Researcher: The target is an ovomucoid-like protein from simians, possibly a single domain of it: MAHFSLWIQASFIIMLALYFSSDTVTSRLLDNRMPPDCKAYGQPPFPCSREYDPLCASDGLPYGNECMFCLDVRKNKPSLTFQHWNEC

The starting binder is a nanobody: EVQLLESGGGEVQPGGSLRLSCAASGFTFSDYIMSWYRQAPGKQREWVSVITEDGSTRYAESVKGRFTISRDNAKNTLYLQMSSLRAEDTAVYYCARIVLPDYGPVKKSWGQGTLVTVKP

Here is the predicted structure of the unmutated complex.
Amino acid sequence: MAHFSLWIQASFIIMLALYFSSDTVTSRLLDNRMPPDCKAYGQPPFPCSREYDPLCASDGLPYGNECMFCLDVRKNKPSLTFQHWNEC
Amino acid sequence: EVQLLESGGGEVQPGGSLRLSCAASGFTFSDYIMSWYRQAPGKQREWVSVITEDGSTRYAESVKGRFTISRDNAKNTLYLQMSSLRAEDTAVYYCARIVLPDYGPVKKSWGQGTLVTVKP
Repeated sequence: MAHFSLWIQASFIIMLALYFSSDTVTSRLLDNRMPPDCKAYGQPPFPCSREYDPLCASDGLPYGNECMFCLDVRKNKPSLTFQHWNEC
Repeated sequence: EVQLLESGGGEVQPGGSLRLSCAASGFTFSDYIMSWYRQAPGKQREWVSVITEDGSTRYAESVKGRFTISRDNAKNTLYLQMSSLRAEDTAVYYCARIVLPDYGPVKKSWGQGTLVTVKP
């Protein structure tokens, strides 16, 4: 009755606490797409959409989307690297 | 000349709300991506939120669920509704116009900023 319900609730809370302990890793995985693979775009110049889905590069500057970043890496700036998705 | 003028900053207590405005002139406002940034004392300027020409929005993880970016193209005005404010939200908030070149980094035009202070 009450003791059985408390035992189930306590086990569930412990399971949720363990689950939330790994949530930071899971949230970073959900928030962090794989880094760009600029080699996959073939020979420059290649066409890019004008969709705004920015990323931040090693020069501290945002690029409008993955394709535009990779185009600049492949054409002009071979030492430029990806830092993170979204704005700087 | 591109001009961006922020307003609506001030002092607020934790958990409070503020609405920032950015009056835009010198360009066709509806044609451009608009964004908010902030700079806390002694830190680098960081991105807060962006709204595209068609109204799509994105938020920094630190403000998601608490801040809402919007635009009124008829009034040439960008807004940031801030709620559930915290001490770490204390910063100068900057309005920015975003321009996508054919390639290379995005280009930005900046406002002068408006100070938001969250005091305990």

How does it sit?

Modeller: The structures and outcomes here are all computed predictions, and none has been confirmed by experiment. Numbering is sequential along each chain. The binder's I33, V50, I98 and L100 gather around target Y52. Its CDR3 loop also reaches target R50, L71 and the L61–Y63 strand. Binder R58 pairs with target D53, while framework residues Y37 and W47 meet target E87.

Researcher: What do L100F and G104S do? L100 lies against target R50 and Y52, and G104 grazes target Y63 and D72.

Modeller: Predicted affinity is lower. F100 adds target G64 and M68, while S104 stays marginal. The contacts don't explain the drop, though the loop may need glycine's flexibility.

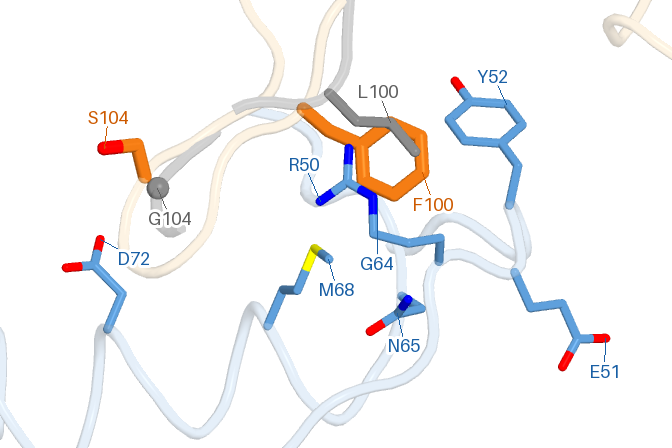
L100F and G104S near target R50, Y52, M68 and D72, with old side chains gray, new ones orange and target residues blue. In every panel, a dashed line is a polar contact in that particular model; only those that persist from model to model count as bonds in the text.

Researcher: And L100D with P101V? Both original residues hydrogen-bond to target R50 through the backbone.

Modeller: Predicted affinity is far lower, and no reliable binding arrangement emerges. A charge beside target Y52 may be costly, as may losing proline's rigidity.

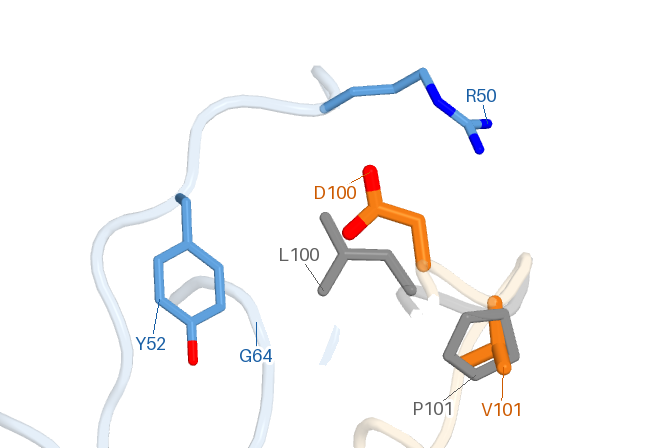
L100D and P101V with target R50, Y52 and G64.

Researcher: What about I33K and V106M? I33 touches target Y52, and V106 rests on target P62 and Y63, bonding backbone to backbone with P62.

Modeller: Predicted affinity is about the same. K33 keeps target Y52 and hydrogen-bonds to the backbone of target R50. M106 retains its backbone bond but trades target Y63 for Y52 and E87. Gains and losses may cancel, and neither swap is kept.

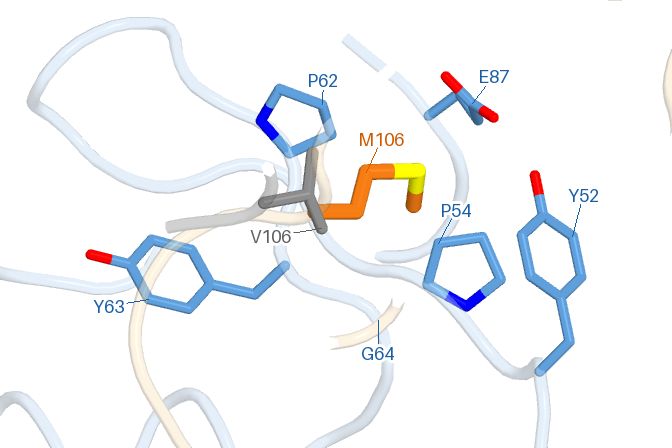
V106M with target Y52, P62, Y63 and E87.

Researcher: Suppose the swaps are I33F, beside target Y52, and G104L, at the edge of target Y63 and D72?

Modeller: That design has far lower predicted affinity and cannot be placed with confidence. Either larger side chain could crowd the interface.

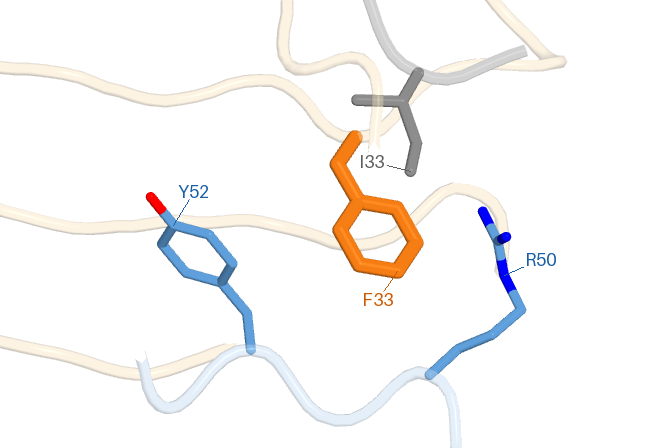
I33F with target R50 and Y52.

Researcher: And I33V with G104P, at those same contacts?

Modeller: Again predicted affinity is far lower, with no dependable pose. Valine is a mild change, so I suspect proline's constraint on the backbone, but the pair doesn't separate them.

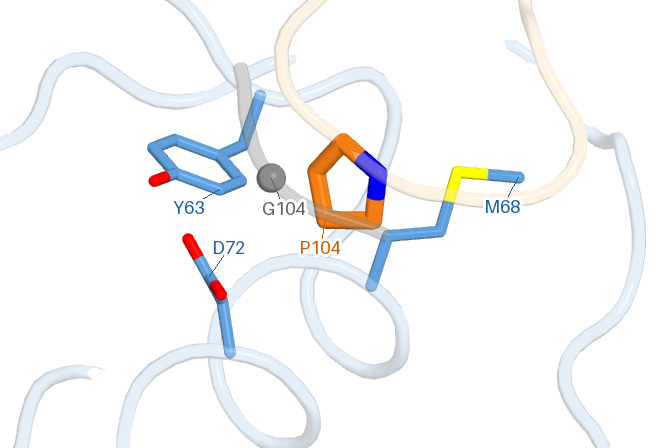
G104P with target Y63, M68 and D72.

Researcher: How do L100I and Y103S fare? L100 meets target R50 and Y52, and Y103 leans on target L71.

Modeller: Predicted affinity is essentially unchanged, so the start remains the best design so far. I100 loses the backbone bond to target R50 but adds target G64 and M68, while S103 has no steady partner. Broader packing may offset the losses.

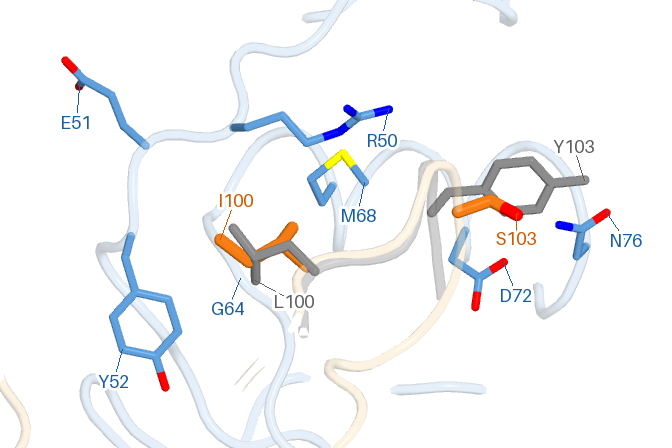
L100I and Y103S with target R50, Y52, G64 and M68.

Researcher: What of G104W and V106I? The glycine skims target Y63 and D72, and the valine holds target P62 and Y63.

Modeller: Predicted affinity comes out lower. I106 adds target Y52 and G64, and binder Y103 gains target D72, yet W104 hardly engages. Replacing glycine may cost more than those contacts return.

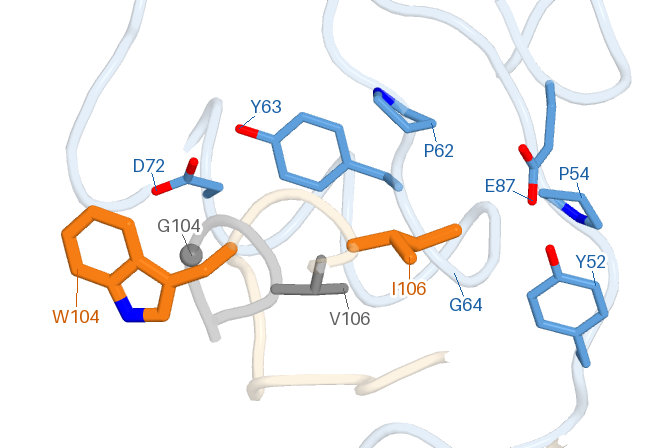
V106I and G104W with target Y52, P62, Y63 and D72.

Researcher: And G104F with V106P, where valine's backbone bonds to target P62?

Modeller: Predicted affinity falls far lower, and the binder's placement is uncertain. Proline lacks the amide hydrogen that this bond probably needs, though losing glycine could also contribute.

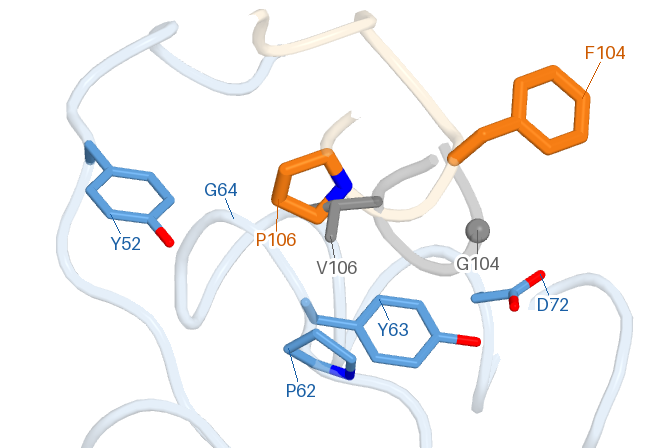
V106P and G104F with target P62, Y63 and D72.

Researcher: What happens with I33M and Y103R, which replace residues touching target Y52 and L71, respectively?

Modeller: Predicted affinity holds about level, and neither swap carries forward. M33 still meets target Y52, while R103 exchanges target L71 for a hydrogen bond to target N76, plausibly an even trade.

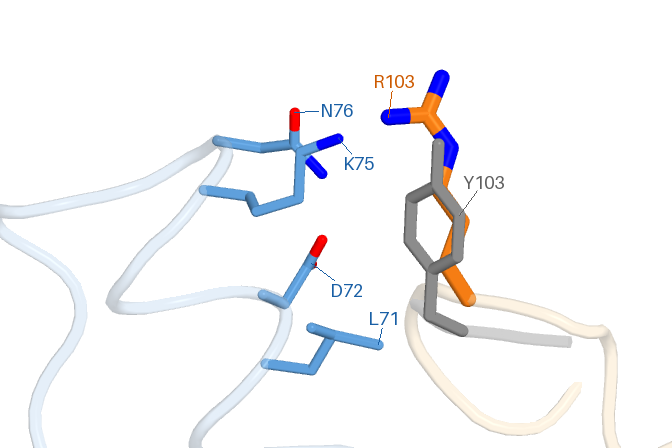
Y103R with target L71, D72, K75 and N76.

Researcher: What about D102N and K108Y? D102 forms a salt bridge with target R50, and K108 lies against target P62.

Modeller: Predicted affinity is higher, making this the best design so far. N102 only brushes target R50, M68 and L71, and Y108 stays on target P62. Binder R58 moves its salt bridge from target D53 to E87 and touches target P54, while binder Y37 loses its bond to E87. An aromatic ring often sits well against proline, which may help, but neither swap can be credited alone.

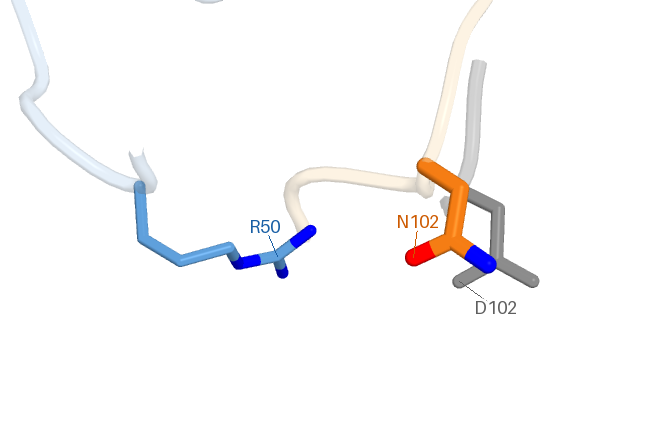
D102N with target R50.

Researcher: From that design, what do V50F and V106Y do? V50 touches target Y52, and V106 touches target P62 and Y63.

Modeller: They leave predicted affinity far lower. F50 adds target P54, Y106 adds target G64 and a hydrogen bond to target Y52, and binder R58 returns from target E87 to D53. The added contacts don't explain the result; perhaps two big rings strain the fit around target Y52.

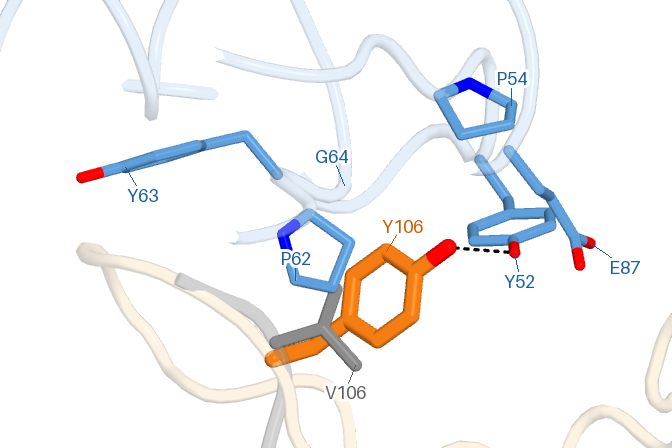
V106Y with target Y52, P62, Y63 and G64.

Researcher: And L100D with V106P? L100 now contacts target R50, Y52 and M68, and V106 still bonds to target P62.

Modeller: Predicted affinity is far lower, with no trustworthy pose. Each swap has appeared in a similar result, which fits a need for hydrophobic packing at binder position 100 and a backbone amide at 106.

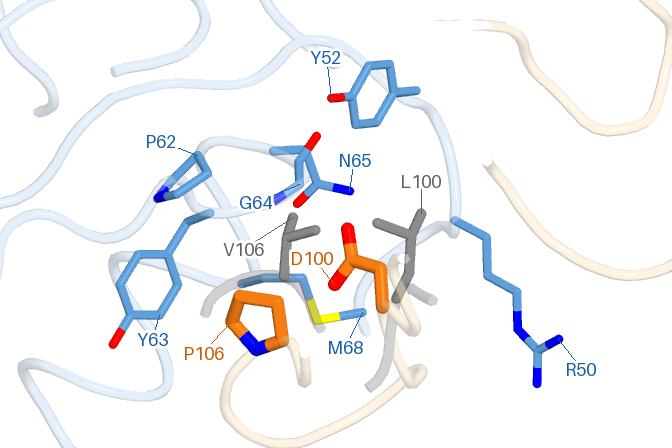
L100D and V106P with target R50, Y52, P62 and M68.

Researcher: How about I33T and P101R? I33 sits against target Y52, and P101 has a backbone hydrogen bond to target R50.

Modeller: This pair gives higher predicted affinity and joins D102N and K108Y in the best design so far. T33 keeps target Y52, while R101 loses the bond and merely grazes target M68. Binder N102 gains target L71, binder Y103 gains target K75, and binder R58 shifts from target P54 to N86. The benefit may be indirect, with the loop settling against the target's helix.

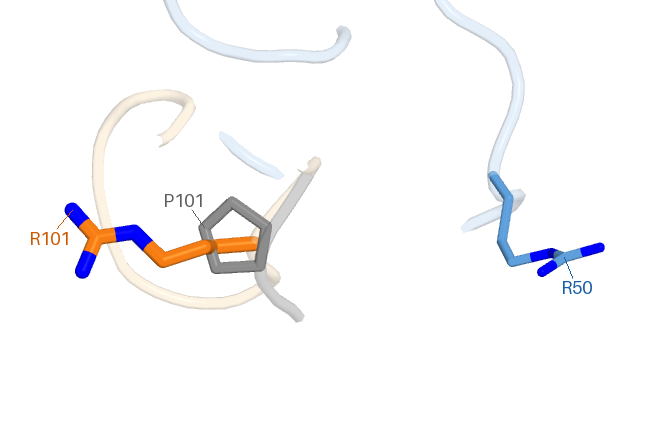
P101R with target R50.

Researcher: On that background, what of R101Y and P105Y? R101 skims target M68, and P105 nestles against target L61 and Y63.

Modeller: Predicted affinity is far lower, and the complex is too uncertain to read contacts from. P105 may both shape the loop and fit the strand compactly, although R101Y could share the blame.

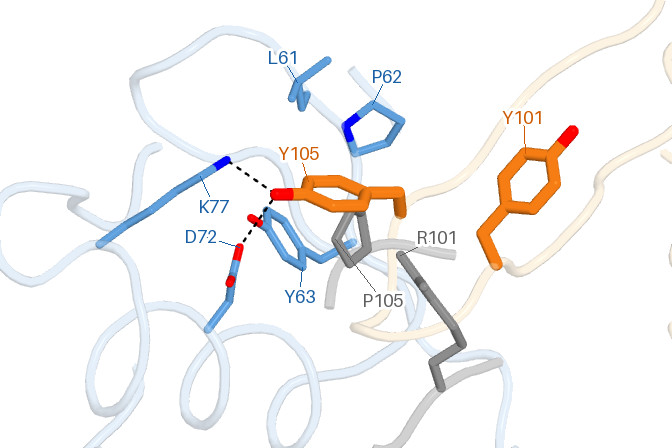
P105Y and R101Y with target L61, P62, Y63 and D72.

Researcher: And V50F with G104H? V50 meets target Y52, and G104's backbone now hydrogen-bonds to target D72.

Modeller: Far lower predicted affinity follows, without a convincing pose. Crowding at target Y52 and distortion of the loop are both plausible.

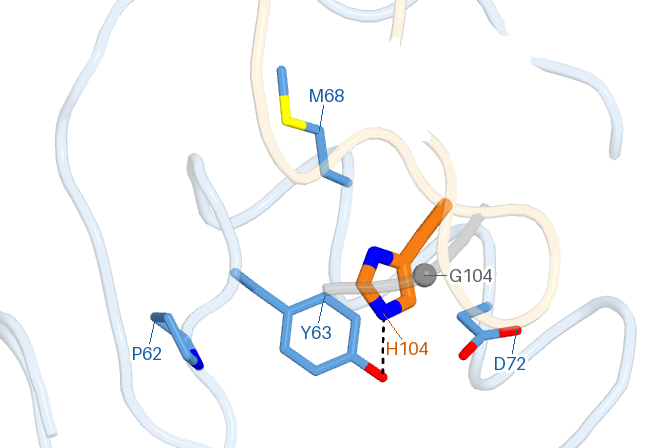
G104H with target Y63, M68 and D72.

Researcher: What about V50A and R101L, beside target Y52 and M68, respectively?

Modeller: Here predicted affinity is lower. A50 scarcely reaches target Y52, and L101 stays peripheral. Binder R58 loses target N86 and E87, and binder N102 loses target L71, although binder Y37 regains its bond to E87. Alanine may be too short to fill valine's space.

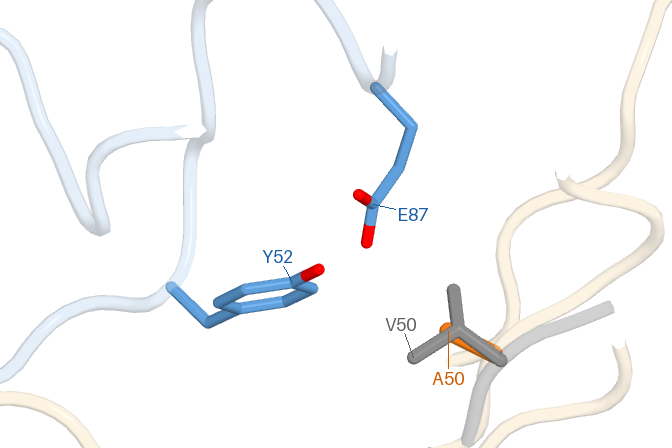
V50A with target Y52 and E87.

Researcher: How do R101V and V106P fare, given R101's faint contact with target M68 and V106's hold on target P62 and Y63?

Modeller: Predicted affinity is far lower. V101 remains marginal, and binder R58 loses its packing with target N86. P106 still touches both strand residues, but the backbone bond to target P62 is gone, which is the likeliest cause.

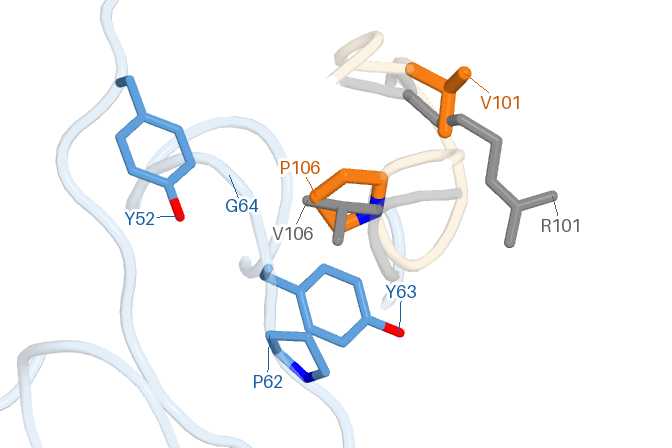
V106P and R101V with target Y52, P62 and Y63.

Researcher: And R101S with Y108L? R101 brushes target M68, and Y108 rests on target P62.

Modeller: The design has lower predicted affinity. S101 only skims target R50 and M68, and L108 makes no lasting contact. Packing is also lost between binder R58 and target N86, and between binder N102 and target L71. Leucine may lack the reach for target P62, or arginine may help position the loop.

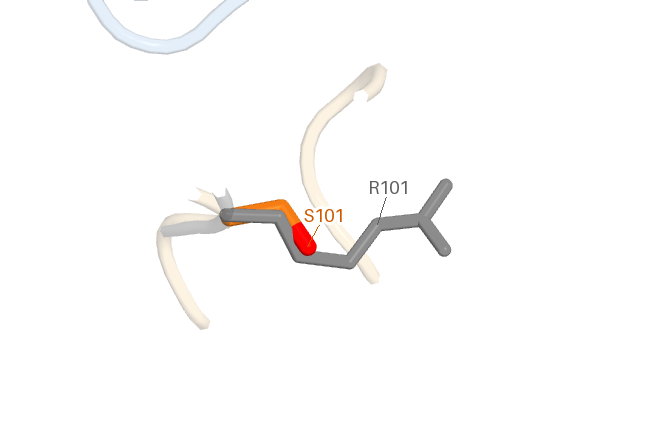
R101S, with no target residue near enough to draw.

Researcher: Which design is best overall?

Modeller: The one carrying I33T, P101R, D102N and K108Y. Its modelled interface is confident, and its predicted affinity is far higher than the start's: EVQLLESGGGEVQPGGSLRLSCAASGFTFSDYTMSWYRQAPGKQREWVSVITEDGSTRYAESVKGRFTISRDNAKNTLYLQMSSLRAEDTAVYYCARIVLRNYGPVKYSWGQGTLVTVKP

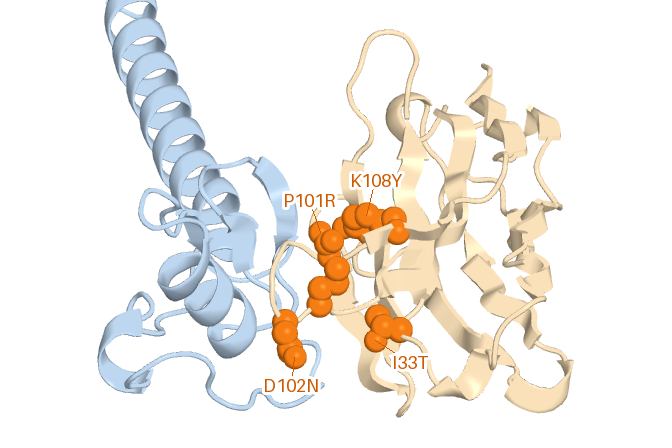
The final complex, with the target pale blue, the binder pale orange and the side chains changed from the start as orange spheres.

Researcher: So what does this target want from a binder?

Modeller: The predictions favor modest side chains around target Y52, supplied by binder T33, V50, T52, I98 and L100. Binder position 33 accepts several kinds of residue, 50 does best as valine, and 100 appears to want a branched hydrophobic one.

Along the target's L61–Y63 strand, they favor the binder's compact P105, V106 with its backbone bond, and Y108 against target P62. Binder N102, Y103 and G104 meet the helix carrying target L71, D72 and K75, perhaps helped by binder R101. Binder W47 and R58 hold target E87, with R58 also bonding to target N86.

Because the swaps come in pairs, these preferences are inferences. The predictions argue against replacing binder G104, and against aspartate at 100, proline at 106, or large rings at 50, 105 and 106. Extra contacts alone don't ensure higher predicted affinity; preserving the loop's shape and its backbone bond to the strand appears to matter more.